# Mutating a minibinder against a bacterial DEAD/DEAH box helicase

The target was a DEAD/DEAH box helicase from Bacilli.

Target sequence: MQLERELEQFLGFSNFRVGQREVVAHVLDGNDCFAMLPTGTGKTVCYQLSGYLLEGVVLIVSPLLSLMQDQVERMRANGEKRVIALNSFLSLEEKQCALADLSRYKFIFISPEMLGNRKIRMAIQRLTIGLFVVDEAHCISQWGHDFRPDYLELGAVREELGSPTTLVLTATATKKSTSRH

Starting binder: MKKSDVKSIDGEAPIFANPKNGKKLFKVIEKFEKEYQKIKEEDNDPDKIIKAWEKAVEEVNKE

Folding the sequences together gives this model.
Amino acid sequence: MQLERELEQFLGFSNFRVGQREVVAHVLDGNDCFAMLPTGTGKTVCYQLSGYLLEGVVLIVSPLLSLMQDQVERMRANGEKRVIALNSFLSLEEKQCALADLSRYKFIFISPEMLGNRKIRMAIQRLTIGLFVVDEAHCISQWGHDFRPDYLELGAVREELGSPTTLVLTATATKKSTSRH
Amino acid sequence: MKKSDVKSIDGEAPIFANPKNGKKLFKVIEKFEKEYQKIKEEDNDPDKIIKAWEKAVEEVNKE
């Protein structure tokens, strides 16, 4: 009940969609969570609401640059200006400007490639990370070798960041609830 | 990591929660993905997904 009030207050939705409430509740209890949610169920609610209810920055690792940009634009359009994407689309000047004041952001999206950059990791390490998110994990496993960070490397990065509560999100592979017969 | 942390997956999102255990979490996910990739799309049965997760947890815990 109380989470539904927070959902409406921060994100404007009256009700959770399937799986969202359970994920948020586990994250708020300090549990690391791996969640497979149906495509289109609004997985972003899981880390957005959790982020607003936790202290610190939400760091979201996302392998798909176009989706990352879409998310930042949607969040800004909805009134959240404390959001940035750290990826190869940033010019050197934009990156330097962002890194100079990362503490201003509540949500930081970062590509796996950019997360491999030591200078960027050092800047992030100075932040209080309230939630570490690995989004689109199914894309990591399906998209081959070019965009596939090693899970052990992600584990090591998490430890460098102080072992924050961690949420791994992926889409389910199928919608077989309807009979095939 | 405990099998009892598995939530309902009645044709909807399976949710796996784990107490803070960063190295074990990613190791479990890595092993789970190997088992999950063996499940054919047409056989994406929630019970098979739960068993794949349970197998991964057992392998990581080594008892």
């Amino acid at each position: 009940m109380q989470l539904e009030r927070e959902l409406e207050q921060f994100l404007g939705f009256s009700n959770f969609r399937v799986g969202q409430r359970e994920v948020v509740a586990h994250v708020l209890d300090g549990n690391d969570c791996f969640a497979m949610l149906p495509t289109g169920t609004g997985k972003t609610v899981c880390y957005q609401l959790s982020g607003y209810l936790l202290e610190g920055v939400v760091l979201i690792v996302s392998p798909l640059l176009s989706l990352m940009q879409d998310q930042v634009e949607r969040m800004r359009a909805n009134g959240e200006k404390r959001v940035i994407a750290l990826n190869s689309f940033l010019s050197l000047e934009e990156k330097q400007c962002a890194l100079a004041d990362l503490s201003r952001y509540k949500f930081i999206f970062i590509s796996p490639e950019m997360l491999g950059n030591r200078k960027i990791r050092m800047a992030i390490q100075r932040l209080t990370i309230g939630l570490f998110v690995v989004d689109e994990a199914h894309c990591i496993s399906q998209w081959g070798h070019d965009f596939r960070p090693d899970y052990l490397e992600l584990g090591a990065v998490r430890e460098e960041l102080g072992s924050p509560t961690t949420l791994v999100l992926t889409a389910t592979a199928t919608k077989k609830s309807t009979s095939r017969h | 990591m405990k099998k009892s942390d598995v939530k309902s997956i009645d044709g909807e999102a399976p949710i796996f929660a784990n107490p803070k255990n960063g190295k074990k979490l990613f190791k479990v996910i890595e092993k789970f993905e190997k088992e999950y990739q063996k499940i054919k799309e047409e056989d994406n049965d929630p019970d098979k997904i739960i068993k794949a997760w349970e197998k991964a947890v057992e392998e990581v815990n080594k008892e």

All structures and outcomes here were computed, and no affinity was measured.

## The first helix and the paired strand

Step 1 changed the binder's Lys23 to Arg and Phe26 to Val. Lys23 had rested on the target's Glu159, and Phe26 on its Val134, Tyr151, Leu154, Gly155, Thr166 and Val168. The variant came out far behind in the prediction. No reliable pose emerged, plausibly because valine was too small for that largely hydrophobic patch, although Arg23 may have contributed.

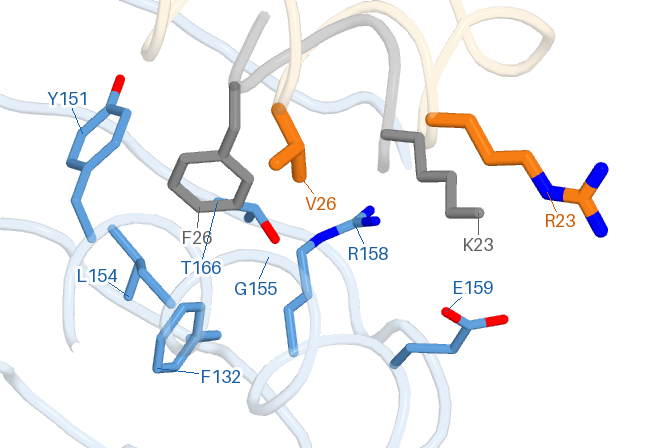
Phe26 to Val and Lys23 to Arg near the target's Tyr151, Leu154 and Glu159, with old side chains gray, new ones orange and target residues blue. Here and below, any dashes link polar atoms that lie close in one sampled model; the text goes by what most predictions agree on, which may be fewer bonds.

Step 2 changed Glu33 to Leu and Gln37 to Glu. Glu33 had hydrogen-bonded to the target's Tyr151, while Gln37 had no steady partner. The pair was predicted to strengthen binding and became the template. Leu33 now met the target's Ser141, and Glu37 its Trp143. The binder's Phe26 traded Tyr151 and Val168 for Ile140 and Arg158, and its Gly22 backbone bonded to Arg158. This repacking may have mattered more than either new side chain.

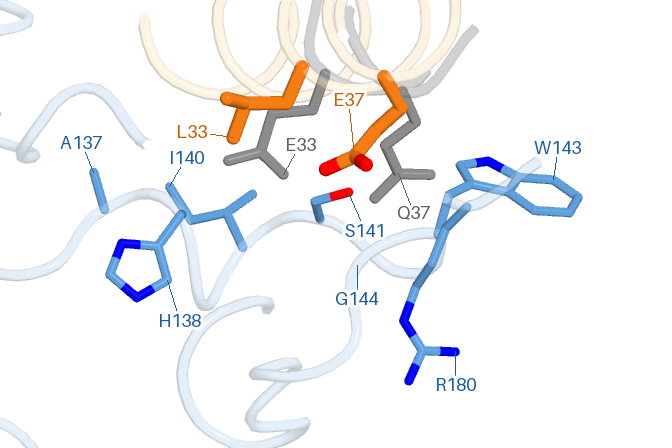
Glu33 to Leu and Gln37 to Glu near the target's Ser141 and Trp143.

Step 3 changed Phe16 to Tyr and Ile39 to Asp. Phe16 had lain against the target's Phe34 and paired with its backbone, whereas Ile39 had no regular contact. The mutations were computed to be highly unfavorable, leaving no trustworthy pose. A buried hydroxyl may have been costly, or aspartate may have disturbed the binder's own loop.

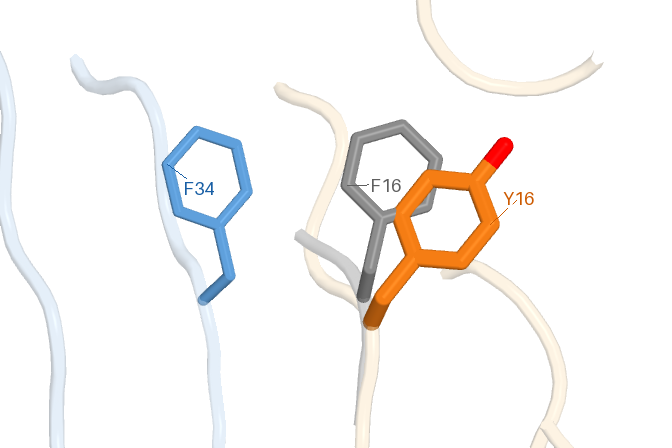
Phe16 to Tyr beside the target's Phe34.

Step 4 changed Lys20 to Thr, Ile29 to Leu and Glu30 to Leu. On the target, Lys20 had touched Asp32, Ile29 had covered Phe34 and Val168, and Glu30 had met Ile140 and hydrogen-bonded to Gln142. This was predicted to destabilize the complex. Thr20 lost contact, Leu29 exchanged Val168 for Ile140, and Leu30 only grazed the surface. Losing the hydrogen bond, which leucine's side chain cannot make, was one possible cost.

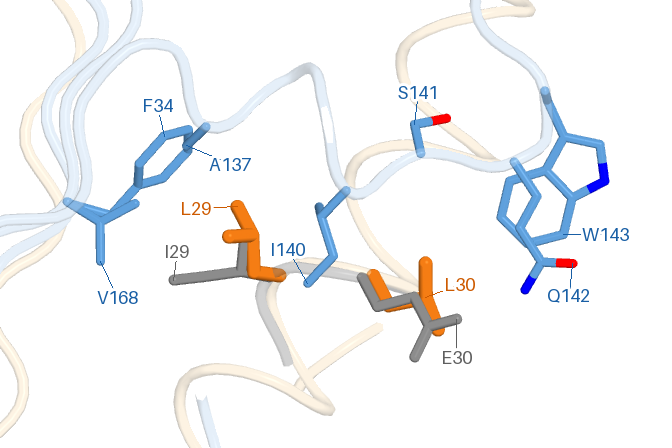
Ile29 to Leu and Glu30 to Leu near the target's Phe34, Ile140, Gln142 and Val168.

Step 5 changed Phe16 to Ala, Ala17 to Leu and Phe32 to Tyr. Phe16 had paired with the target's Phe34, Ala17 had touched its His26, and Phe32 had lain on its Phe34 and Met36. Binding was predicted to weaken sharply. The binder shifted, and Ala16 and Leu17 merely brushed the target's Asp32, while Tyr32 kept the old contacts. Removing the ring at 16 probably helped unseat the strand.

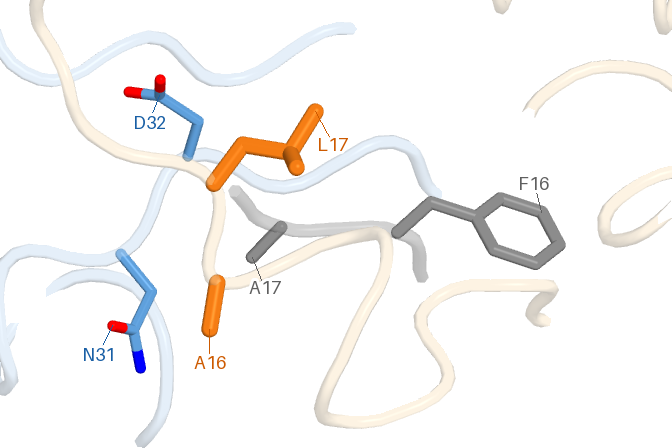
Phe16 to Ala and Ala17 to Leu near the target's Asn31 and Asp32, with the old binder laid onto the new pose.

## Along the helix and the neighboring strands

Step 6 changed Asn18 to Ser, Leu33 to Ile and Lys34 to Ile. Asn18 had a backbone bond to the target's Asp32, Leu33 sat on its Ser141, and Lys34 on its Trp143. The template stayed ahead in the prediction. Ser18 and Ile33 retained their contacts, but Ile34 did not, and the binder's Glu30 and Glu37 lost Gln142 and Trp143. Adjacent beta-branched residues may have suited the helix poorly.

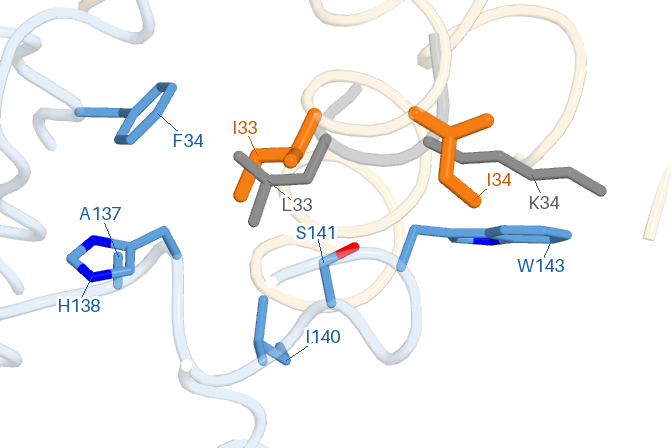
Leu33 to Ile and Lys34 to Ile near the target's Ser141 and Trp143.

Step 7 changed Leu33 to Met and Tyr36 to Met, residues that had touched the target's Ser141 and Met36, respectively. The result was computed to be unfavorable. Met33 turned to the target's Phe34, the binder's new Met36 found no steady partner, and Phe26 lost Ile140. A flexible chain probably covered the target's methionine less well than a flat ring.

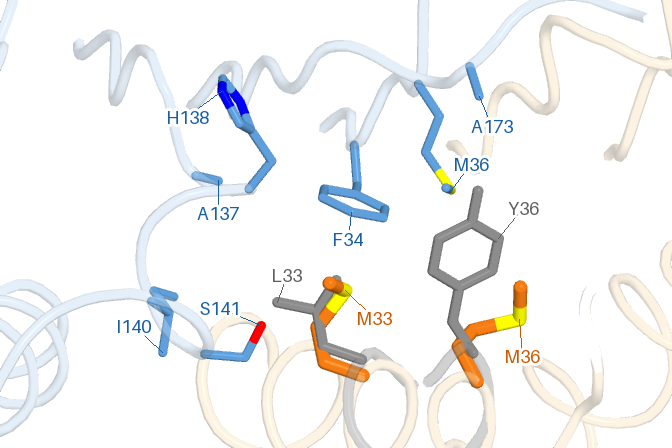
Leu33 to Met and Tyr36 to Met near the target's Phe34, Met36 and Ser141.

Step 8 changed Ala13 to Leu, Phe32 to Ile and Lys40 to Gln. Ala13 had grazed the target's Val18, Gly19, Met36 and Leu37, Phe32 had covered its Phe34 and Met36, and Lys40 had brushed its Thr178. The prediction put this variant far behind. Leu13 reached Pro38 and Thr172, Ile32 lost Met36, and Gln40 skimmed Ala173. The binder's Leu33 and Glu37 also left Ser141 and Trp143. Added bulk on the strand and a missing ring on the helix could both have upset the fit.

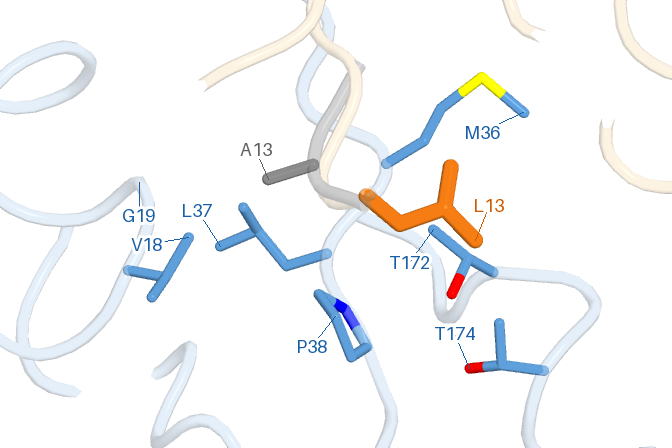
Ala13 to Leu near the target's Val18, Leu37, Pro38 and Thr172.

Step 9 changed Ile9 to Tyr and Lys34 to Ile. These had rested on the target's Glu22 and Trp143, respectively. Predicted binding was essentially unchanged, and the template was kept. Tyr9 had no steady contact, while Ile34 still met Trp143. Both positions seemed tolerant, making Ile34 alone a less likely explanation for step 6.

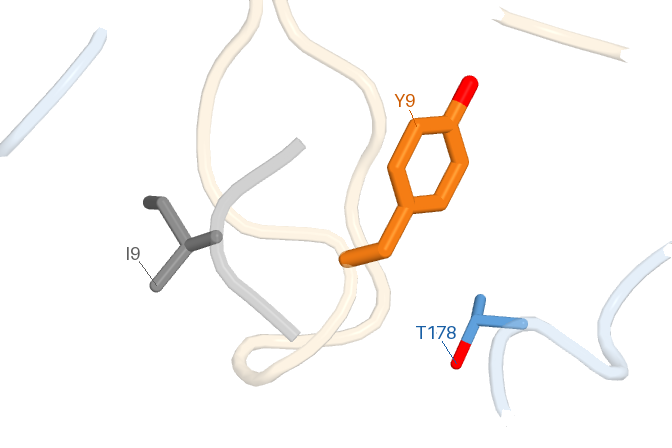
Ile9 to Tyr with the target's Thr178, the old binder laid onto the new pose.

Step 10 changed Asn18 to Ser and Glu37 to Gln. Asn18 had bonded to the backbone of the target's Asp32, and Glu37 had leaned on its Trp143. The variant came out level in the prediction and was not kept. Ser18 preserved the backbone bond, and Gln37 only brushed Trp143. Indirectly, this pointed to position 33 in both steps 2 and 6.

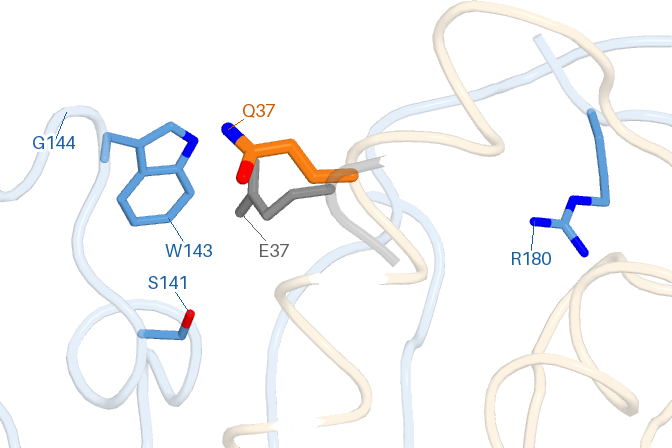
Glu37 to Gln near the target's Trp143 and Arg180.

## The two ends of the helix

Step 11 changed Val6 to Ile and Lys23 to Gln. Val6 had no steady target contact, and Lys23 had lain against the target's Glu159. Together they were predicted to weaken binding. Ile6 still had no partner, Gln23 hydrogen-bonded to Glu159, and the binder's Glu37 lost Trp143. Removing a positive charge near an acid may have hurt, but the contacts gave no clear explanation.

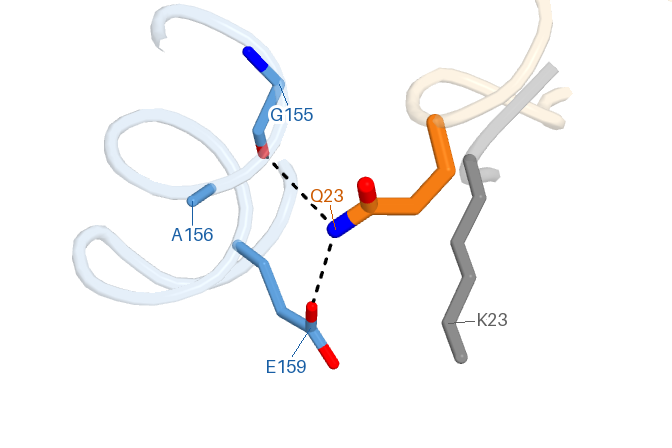
Lys23 to Gln beside the target's Glu159.

Step 12 changed Ile9 to Val, Leu25 to Glu and Leu33 to Asn. On the target, Ile9 had touched Glu22, Leu25 had met Asp32 and Thr166, and Leu33 had sat on Ser141. The set was predicted to destabilize the complex severely. Val9 made only glancing contacts, Asn33 bonded to the backbone of the target's Ala137, and Glu25 lay close to its Asp32. Repulsion between those acids was a likely contributor.

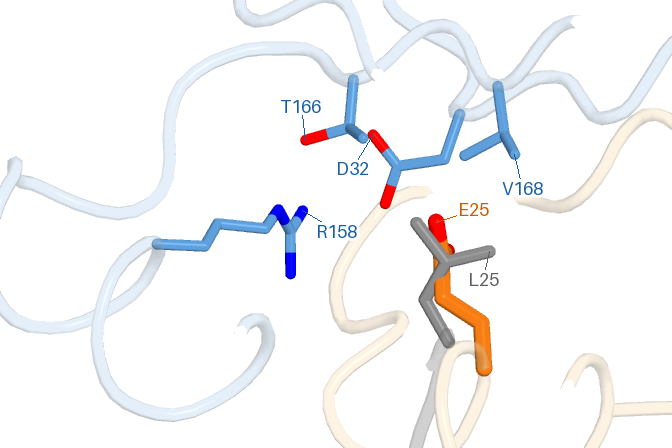
Leu25 to Glu near the target's Asp32, Arg158 and Thr166.

Step 13 changed Lys34 to Arg, Glu37 to Lys and Ile49 to Phe. The first two had touched the target's Trp143, while Ile49 had no regular target contact. This variant came out behind in the prediction. Arg34 stayed on Trp143, Lys37 bonded to its backbone, and Phe49 remained without a partner. These contacts did not explain the loss.

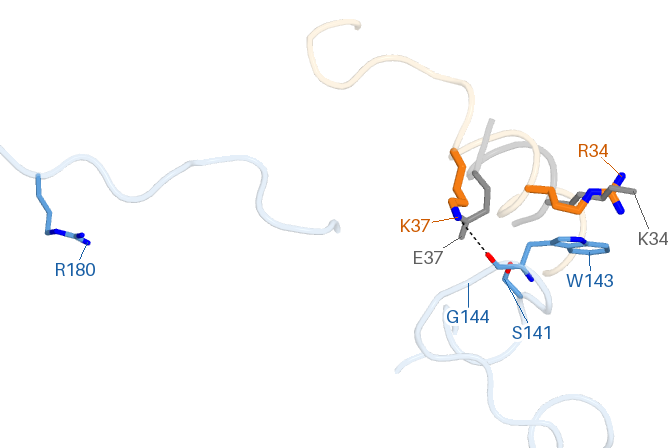
Glu37 to Lys and Lys34 to Arg near the target's Trp143 and Arg180.

## The paired strand and its flanking loops

Step 14 changed Glu12 to Lys, Pro14 to Phe and Asn18 to Leu. Glu12 had skimmed the target's Met36 and Pro38, Pro14 had lain on and backbone-paired with Met36, and Asn18 had paired with its Asp32. The combination was computed to be favorable and became the template. Both backbone pairings survived, Phe14 reached the target's Thr172, and the binder's Ile15 gained Glu22, while Lys12 touched only lightly. Phenylalanine suits a strand better than proline and offers more surface, though its share of the gain was not isolated.

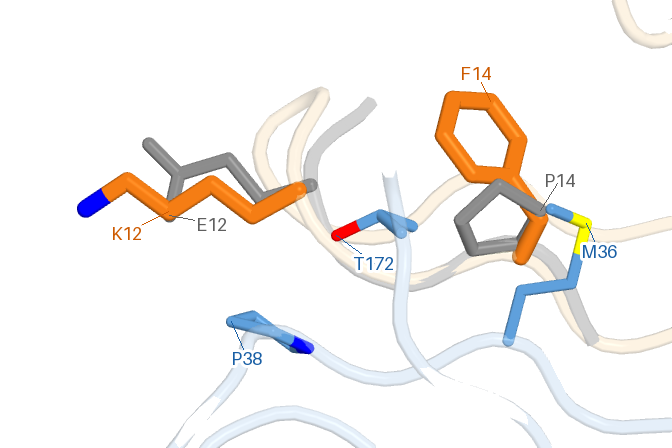
Pro14 to Phe and Glu12 to Lys near the target's Met36, Pro38 and Thr172.

Step 15 changed Ala17 to Lys and Glu41 to Lys. These had touched the target's His26 and Thr174, respectively. The pair came out ahead in the prediction and was carried forward. Lys17 lay against the target's Asn31, while Lys41 only grazed Thr174. The binder's Leu18 settled onto Asp32 and Cys33 and its Asp10 onto Val18, although contacts with Gly19, Thr166 and the Gly22 bond to Arg158 were lost. Positive charge near the target's Asp32 may have helped, but no salt bridge appeared.

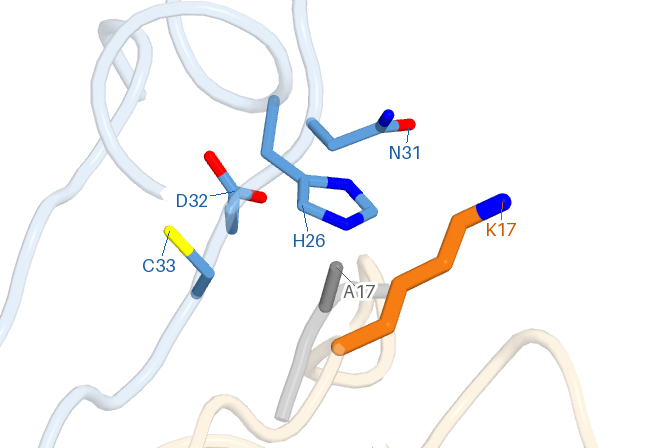
Ala17 to Lys near the target's His26, Asn31 and Asp32.

Step 16 changed Ala13 to Leu, Lys17 to Tyr and Leu25 to Ile. On the target, Ala13 had touched Val18, Lys17 had met Asn31, and Leu25 had lain on Asp32 and Arg158. Binding was predicted to weaken. Leu13 spread onto Gly19, Leu37 and Pro38, Tyr17 turned to His26, and Ile25 barely reached its former partners. The binder's Lys7 gained a salt bridge to Glu22, but Ile9 and Asp10 lost contact. As in step 8, leucine at 13 may have crowded the strand.

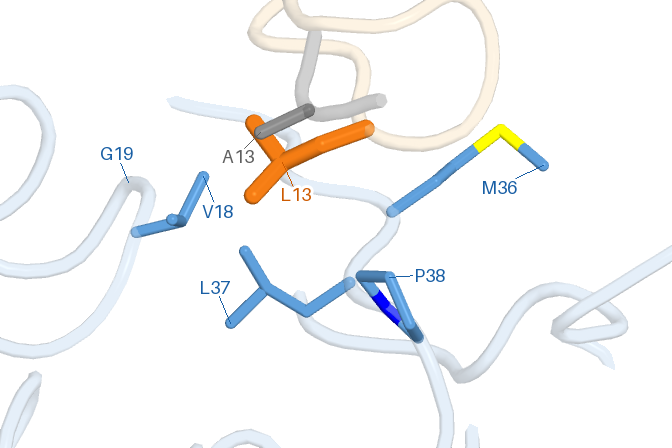
Ala13 to Leu near the target's Val18, Gly19, Leu37 and Pro38.

Step 17 changed Lys17 to Glu and Glu37 to Leu. Lys17 had rested on the target's Asn31, and Glu37 no longer had a steady partner. The mutations were computed to be unfavorable. Glu17 only brushed Asn31 and Asp32, and Leu37 stayed out of contact. Reversing the charge beside the target's aspartate was the likelier cause.

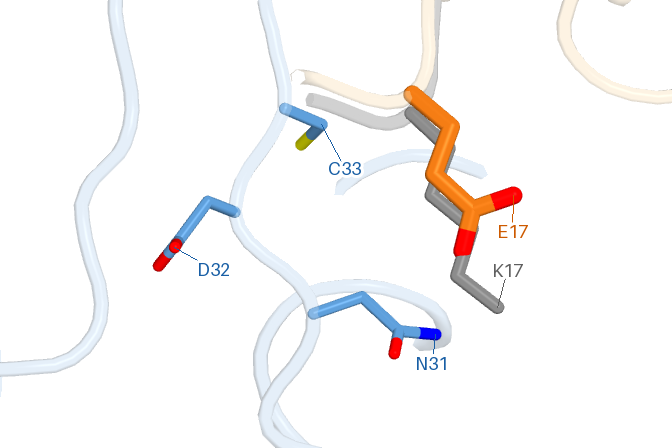
Lys17 to Glu near the target's Asn31 and Asp32.

## What the predictions favored

The best design was the template from step 15, which came out far ahead of the start in the prediction, with a confidently modelled interface. It carried Glu33 to Leu, Gln37 to Glu, Glu12 to Lys, Pro14 to Phe, Asn18 to Leu, Ala17 to Lys and Glu41 to Lys.

Final binder: MKKSDVKSIDGKAFIFKLPKNGKKLFKVIEKFLKEYEKIKKEDNDPDKIIKAWEKAVEEVNKE

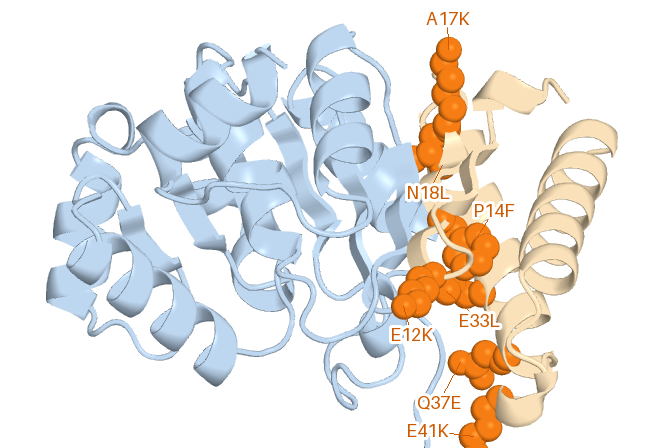
The final complex, with the target pale blue, the binder pale orange and side chains that differ from the start as orange spheres.

The predictions favored backbone pairing of binder positions 14, 16 and 18 with the target's Met36, Phe34 and Asp32, surrounded by hydrophobic side chains. The binder's Phe16, Leu18, Ile29, Phe32 and Trp53 converged on the target's Phe34. Its Phe26 covered Val134, Leu154, Gly155 and Arg158, its Ile15 met Glu22 and Val23, and its Tyr36 lay on Met36 while bonding to the backbone of Ala173.

Because mutations always came in groups, preferences at single positions remained inferences. The better-predicted binders kept aromatic rings at 16, 26, 32 and 36, and had a small residue at 13, phenylalanine at 14, lysine at 17 and leucine at 25. They also had leucine at 33, although it made no steady contact in the final model. The predictions argued against shrinking or hydroxylating the central phenylalanines, enlarging position 13, or placing an acid at 17 or 25 beside the target's Asp32.